The target is a TIGR02265 family protein from Archangiaceae: MTGDEKHMKDLTALPHSPPHGSEEELRGLLSALPEKAAVRGMLLNAVLEVVRQRGGEAAVQQCLATLGEKQFLDFFSYSSGKYLEVLYAAARLGGGDKEDFETALRHLGQQAAENFLVSAAGRTLLVLVQGDPHRLLNRLPWAILVGVSGVEVDVRTTGPWSGVLTVKGDFSPRPFVEGGFLATFEAAKVNGAKVRSWQVEPGVNAYELSWA

The starting antibody Fv, numbered sequentially along each chain, is: VH: EVQLQESGPSLVKPSQTLSLTCSVTGDSITDGYLSWIRKFPGNKLEYMGYITYSGDTGYHPSLKSRISITRDTSKNQYYLQLNSVTTEDTATYYCASGELAVWGAGTTVTVSS VL: DIVLTQSPATLSVTPGDSVSLSCRASQSINYDLHWYQQKSHESPRLLIKYTIVLQSGIPSRFSGSGSGTDFTLSINSVETEDFGMYFCQQFYSNLFTFGGGTKLEIK

Backbone model:
Amino acid sequence: MTGDEKHMKDLTALPHSPPHGSEEELRGLLSALPEKAAVRGMLLNAVLEVVRQRGGEAAVQQCLATLGEKQFLDFFSYSSGKYLEVLYAAARLGGGDKEDFETALRHLGQQAAENFLVSAAGRTLLVLVQGDPHRLLNRLPWAILVGVSGVEVDVRTTGPWSGVLTVKGDFSPRPFVEGGFLATFEAAKVNGAKVRSWQVEPGVNAYELSWA
Amino acid sequence: EVQLQESGPSLVKPSQTLSLTCSVTGDSITDGYLSWIRKFPGNKLEYMGYITYSGDTGYHPSLKSRISITRDTSKNQYYLQLNSVTTEDTATYYCASGELAVWGAGTTVTVSS
Amino acid sequence: DIVLTQSPATLSVTPGDSVSLSCRASQSINYDLHWYQQKSHESPRLLIKYTIVLQSGIPSRFSGSGSGTDFTLSINSVETEDFGMYFCQQFYSNLFTFGGGTKLEIK
Repeated sequence: MTGDEKHMKDLTALPHSPPHGSEEELRGLLSALPEKAAVRGMLLNAVLEVVRQRGGEAAVQQCLATLGEKQFLDFFSYSSGKYLEVLYAAARLGGGDKEDFETALRHLGQQAAENFLVSAAGRTLLVLVQGDPHRLLNRLPWAILVGVSGVEVDVRTTGPWSGVLTVKGDFSPRPFVEGGFLATFEAAKVNGAKVRSWQVEPGVNAYELSWA
Repeated sequence: EVQLQESGPSLVKPSQTLSLTCSVTGDSITDGYLSWIRKFPGNKLEYMGYITYSGDTGYHPSLKSRISITRDTSKNQYYLQLNSVTTEDTATYYCASGELAVWGAGTTVTVSS
Repeated sequence: DIVLTQSPATLSVTPGDSVSLSCRASQSINYDLHWYQQKSHESPRLLIKYTIVLQSGIPSRFSGSGSGTDFTLSINSVETEDFGMYFCQQFYSNLFTFGGGTKLEIK
């Protein structure tokens, strides 16, 4: 019997965990996205600015052309597939050749958040929280939901110096989100900020923020 | 600072084409898009559609068969054409840029015989 | 299409009153809602974006709240300059829609 030459059509039934950062991983994530999951152009532009910082305008134009776009408009919504492709492209342009992919995603999230925080929306967030980590924690659902759709976000305080966000339907890589949250707390002048995350169940992630 | 001004006829006959111009002064809108919005008698607003600086358009589904939005970037002008108008197209027409933060003064168009 | 229903259609108040204007969406739109004011013979003016972000130059007596399907514009101590039309607008969909408006008028 000759080997299988048939094209596989069902990408939702992956029998193994593909390597982080592989094309197989990306294709699996793309095939599992809900049809209506979307991201805001401002989030895409924050990530694309990291592409510009790392690979210049040529890298930006190549990325846009690959996605079939000439530009992302800040308050328009785009498919989450374009978001994942931009994330992977930007992370692959990350630090040295030996940086593991999760570390690259965390750095990308940090840089993208920094780029967002200089925008009018990001500056408004920082003004509203006035350096208070509890105010910031309670505003993170707003900050997430202006950037992505198709998720549910709950936040709870877990102590005087900690809280947890639970994101249902989470299609963002957790290291990217960790880096973004950490950079946001640092920009708000919160001392000793730490972020960690875990999967609560399939499609549901928790992000714990703590500070000194 | 971006400034917007609509111009065109104030009276159009039924079945004709309504043509309006939005002139943009101050800054260019190269990083965004320009929208057309109309306000009917009775104060109801309808988003009609947009055009980006690169020429991509999107139209309200109810208007898609008879609307055209174009631009001339060398003149910093944007154009609305609405074909086969009826009295129901009587409205004040606005152009707006950005997140609809900057609006023109508006131009009132009456469709009557 | 995402339908925005504003209520009440008309709100008659005396200057100094505090008021709330409602906008209800036909589906969840997260926080993707702007509020506009339009006075007689003027262009619409953006008051609040992303549900809660007060625009530069808008008095602090204006505030926005809500999420999902239910949104509120609040005005503490209405002033005579505040009378006019108020519209909500969603941008969750790339084809934006507006509410039917609330007319704020002097009693």

Every structure and outcome below is a model's prediction, untested by experiment.

What's the verdict on light V53F with light F91Y? Very unfavourable, with much weaker predicted binding. In the parent, light V53 rests against target T124 and W142, while light F91 contacts target R40 and F75. With both enlarged, no reliable complex emerges. Crowding is plausible, but neither change can be singled out.

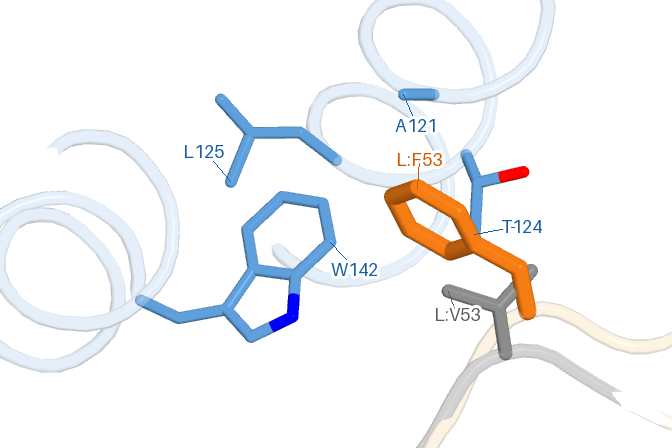
Light V53F near target T124 and W142, with the old side chain gray, the new one orange and target residues blue. Dashes in these pictures mark polar contacts in a single prediction; the discussion ignores those that don't recur across predictions.

Is the candidate with heavy D31S and G32D a worse binder than the parent? No, it is predicted to bind about the same. The old CDR-H1 residues only graze target Q71 and L73, and the new ones make no lasting contact, so little seems at stake. The parent stays.

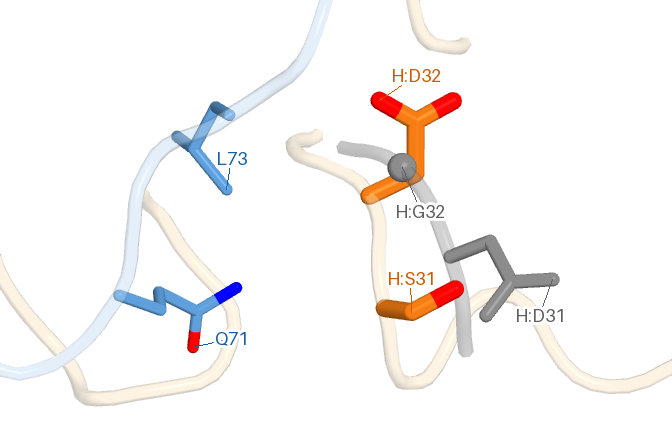
Heavy D31S and G32D beside target Q71 and L73.

In what direction, if any, would light N30L move predicted binding? Sharply downward. Light N30, in CDR-L1, lies against target L145. Leucine might seem a natural partner, yet it leaves no dependable pose. The asparagine's polarity or shape may matter, though the contacts don't show how.

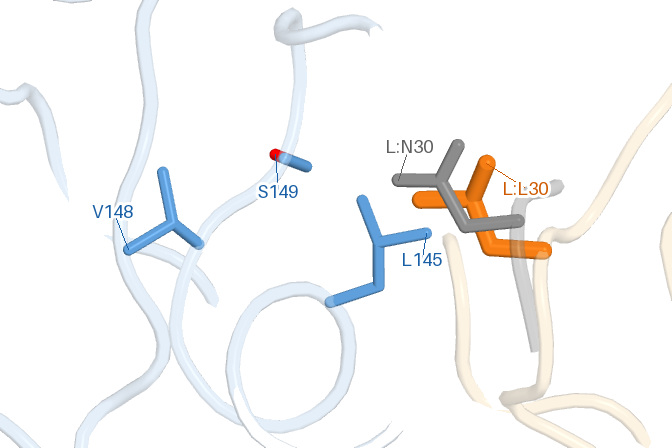
Light N30L near target L145, V148 and S149.

What's the verdict on light Y31K? Strongly unfavourable in the prediction. The tyrosine covers target W142 and L145, and with lysine the model cannot settle on a complex. A flexible, charged side chain probably suits this hydrophobic helix surface poorly.

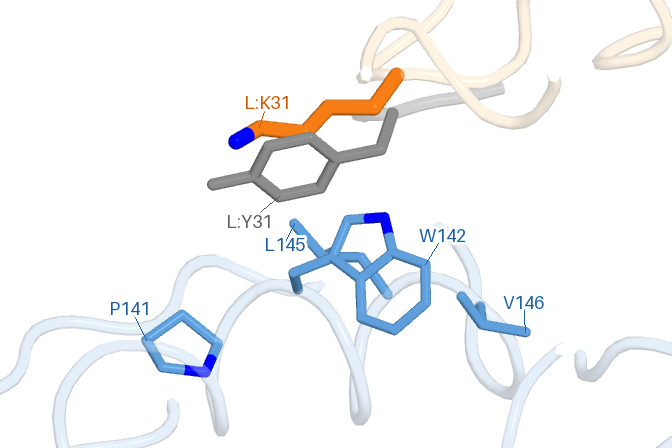
Light Y31K beside target W142 and L145.

Does light D32Q make a worse binder than the parent? No, it is predicted to bind better. The aspartate forms a salt bridge with target R40. Glutamine still touches R40 and adds hydrogen bonds to the backbone of target L145 and V146, which its longer reach and amide donor probably allow. Elsewhere, heavy T52 meets target L73, heavy D56 pairs with target K70, and light Y92 bonds through backbone to target R40. This candidate becomes the parent.

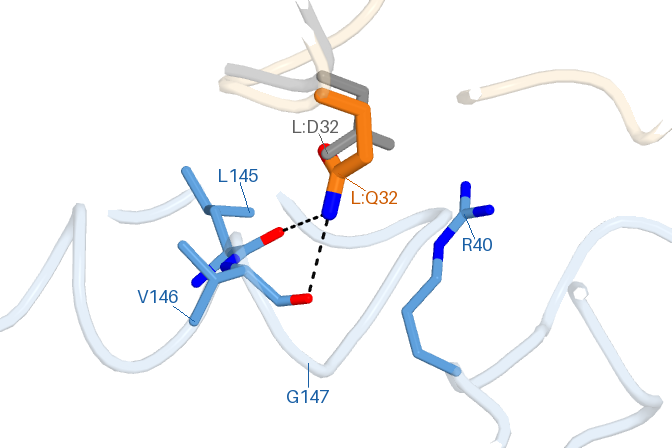
Light D32Q among target R40, L145 and V146.

Which way, if any, would heavy Y50F, light Y50R and light N94D move predicted binding? Steeply downward. Heavy F50 still touches target L73 and F76, and light D94 gains a salt bridge with target R40. Light R50 keeps the backbone hydrogen bond to target W142 but puts a charge against target M42 and V146 and stops packing on W142. That may be the cost, though the changes are not separated.

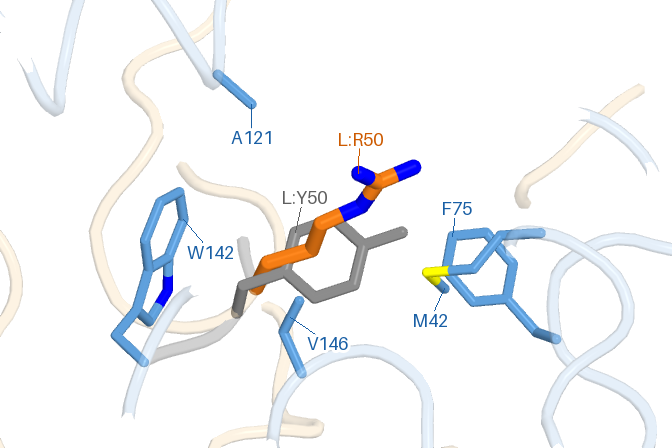
Light Y50R near target M42, W142 and V146.

What's the verdict on heavy D56E, light Y50F and light V53P? Unfavourable, with weaker predicted binding. Heavy E56 loses the salt bridge to target K70. In CDR-L2, light F50 adds contacts with target F75 and A121, but light P53 gives up target A120 and A121, and light I52 leaves target W142. Proline may distort the loop, although it is not tested alone.

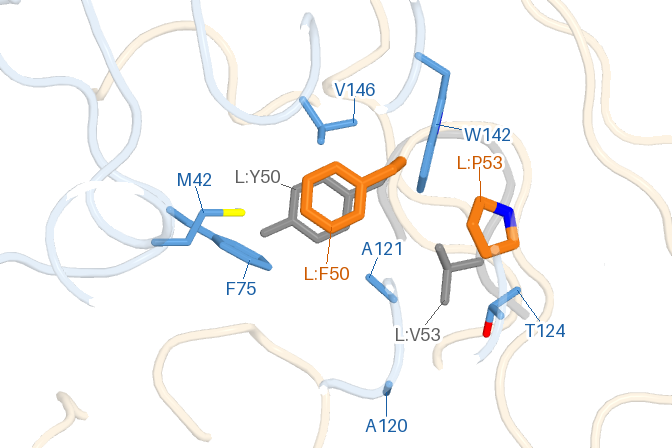
Light Y50F and V53P near target F75, A120, A121 and W142.

Is the candidate with heavy E99M, light N30L and light V53K worse than the parent? Yes, it is predicted to bind far worse. Heavy E99 contacts target F75 near the like-charged D74, and light V53 nestles against target A120, A121, T124 and W142. The candidate has no trustworthy pose. Light N30L does similar damage alone, so the other changes cannot be judged.

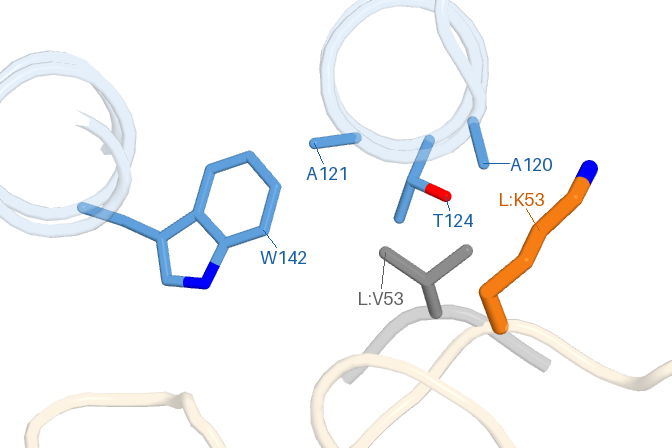
Light V53K near target A120, A121, T124 and W142.

In what direction, if any, would heavy S54Y, heavy D56E and light Y31V move predicted binding? Upward. In CDR-H2, heavy Y54 lies against target K70 and Q71, which serine hardly reaches, while heavy E56 drops the K70 salt bridge and heavy T52 leaves target L73. Light V31 stays on target W142 and L145 and adds V146. The new packing may outweigh the losses, but no single change can claim the gain. All three carry forward.

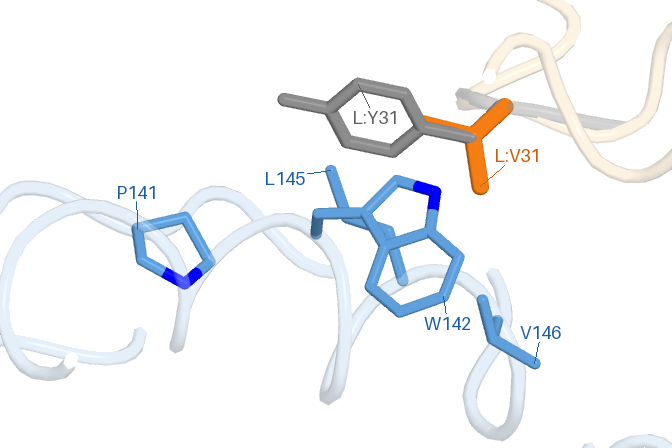
Light Y31V beside target W142, L145 and V146.

What's the verdict on light Y92I? Neutral, with predicted binding essentially unchanged. Both residues make a backbone hydrogen bond with target R40, which suggests the tyrosine ring contributes little here. The parent stays.

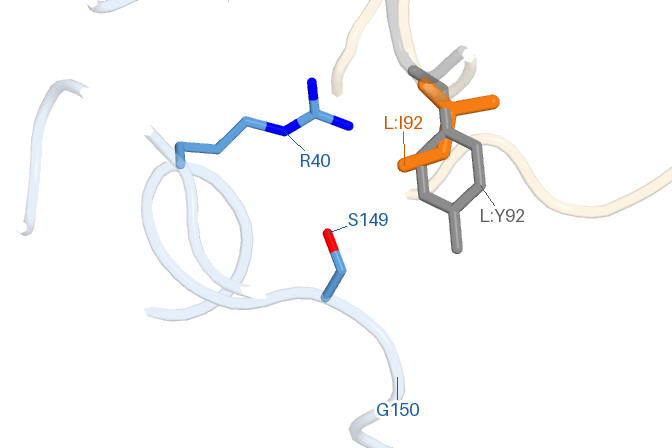
Light Y92I near target R40, S149 and G150.

Does light F91I leave a worse binder than the parent? No, predicted binding is about the same. Isoleucine keeps the backbone bond to target R40 and the contact with target F75, and light Y92 now touches target S149. This CDR-L3 position apparently needs no ring, but the change is not kept.

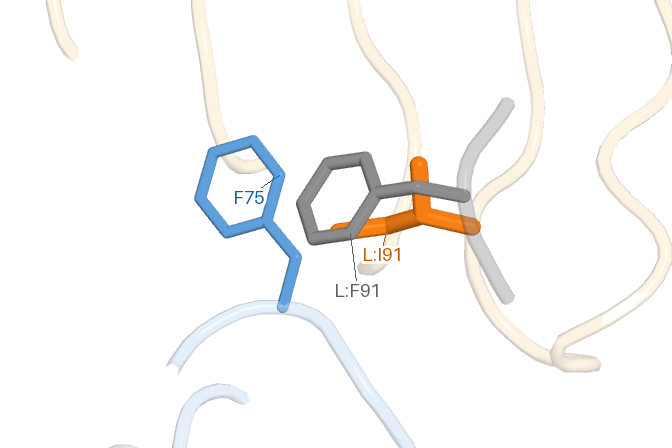
Light F91I beside target F75.

Where, if anywhere, would heavy Y33D, heavy Y50F and light Y92P move predicted binding? Downward. Heavy Y33 covers target L73 and F76, whereas aspartate only brushes L73. Heavy F50 stays on target F76, and light P92 loses the backbone bond to target R40. Lost hydrophobic cover, the lost bond or both could be responsible.

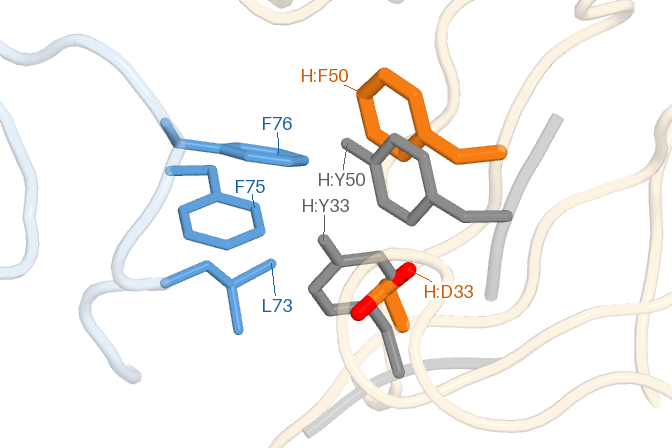
Heavy Y33D and Y50F near target L73, F75 and F76.

What's the verdict on light V31Y with light F91N? Favourable: predicted binding improves. The restored tyrosine covers target W142 and L145 but not V146. Light N91 keeps the backbone bond to target R40 and the contact with F75, and adds a hydrogen bond to F75's backbone. Light Q89, Y92 and N94 gain contacts with target F75, S149 and S77 respectively, though light Y92 loses its bond to R40. The new hydrogen bond may help, but the changes share the credit. This candidate becomes the parent.

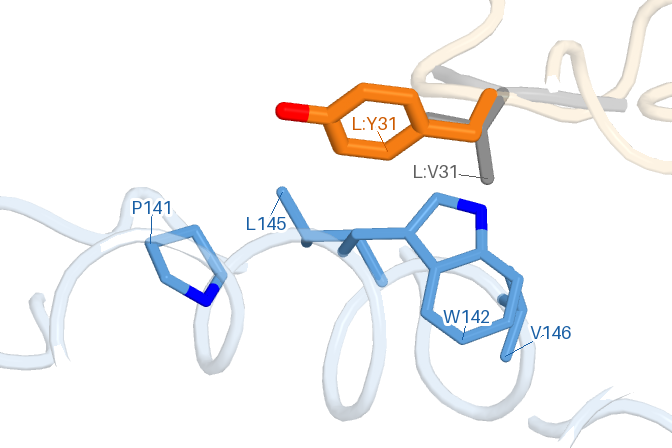
Light V31Y beside target W142, L145 and V146.

Does light N91D make a worse binder than the parent? Yes, it is predicted to bind far worse. Aspartate gains a salt bridge with target R40 but loses both the hydrogen bond and the packing with target F75. Light H34 and Q89 also leave F75, and light N94 leaves target S77. Since phenylalanine, isoleucine and asparagine all serve here, the charge probably disrupts the fit around F75.

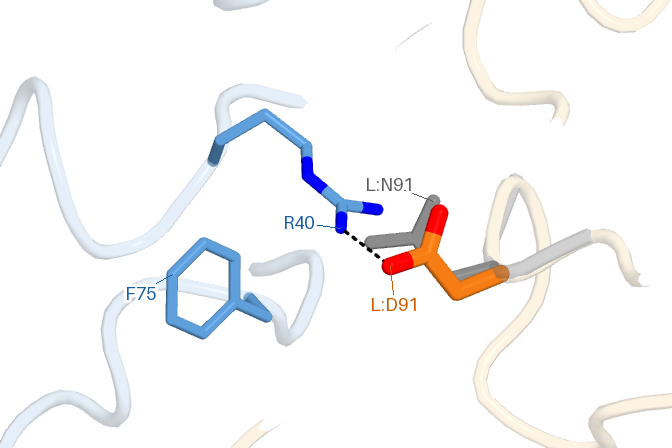
Light N91D near target R40 and F75.

The best design carries heavy S54Y and D56E with light D32Q and F91N, and is predicted to bind far better than the start: VH: EVQLQESGPSLVKPSQTLSLTCSVTGDSITDGYLSWIRKFPGNKLEYMGYITYYGETGYHPSLKSRISITRDTSKNQYYLQLNSVTTEDTATYYCASGELAVWGAGTTVTVSS VL: DIVLTQSPATLSVTPGDSVSLSCRASQSINYQLHWYQQKSHESPRLLIKYTIVLQSGIPSRFSGSGSGTDFTLSINSVETEDFGMYFCQQNYSNLFTFGGGTKLEIK

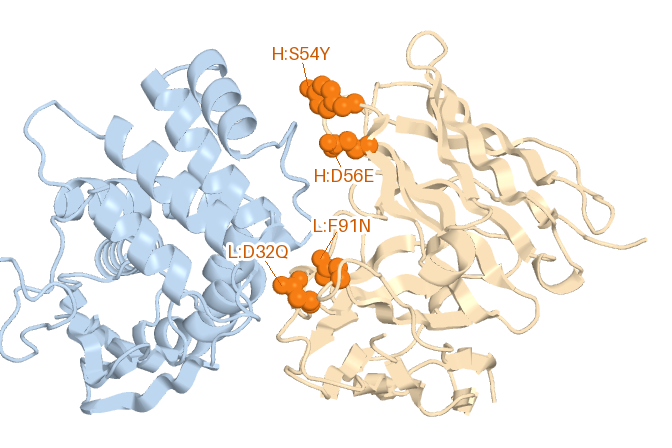
The whole final complex, with the target pale blue, the binder pale orange and side chains that differ from the start as orange spheres.

The predictions favour covering two largely hydrophobic patches. Target L73, F75 and F76 take the aromatic rings of heavy Y33, heavy Y50 and light F96. Target M42, W142, L145 and V146 take light Y50 and a tyrosine or valine at light 31, with light I52 and V53 alongside. At the edge, the best design sets heavy Y54 against target K70 and Q71.

Between the patches, the predictions favour neutral amides that bond to the target's backbone: glutamine at light 32 and, less certainly, asparagine at light 91. Light 30 is best left as asparagine, while light 92 accepts isoleucine and heavy 31 and 32 appear forgiving.

The clearest things to avoid are leucine at light 30, lysine at light 31 and aspartate at light 91. Prolines at light 53 or 92, and charges at heavy 33 or light 50, are suspect but appear only in combinations. Target R40 invites a salt bridge, yet each comparison that gains or loses one favours the design without it.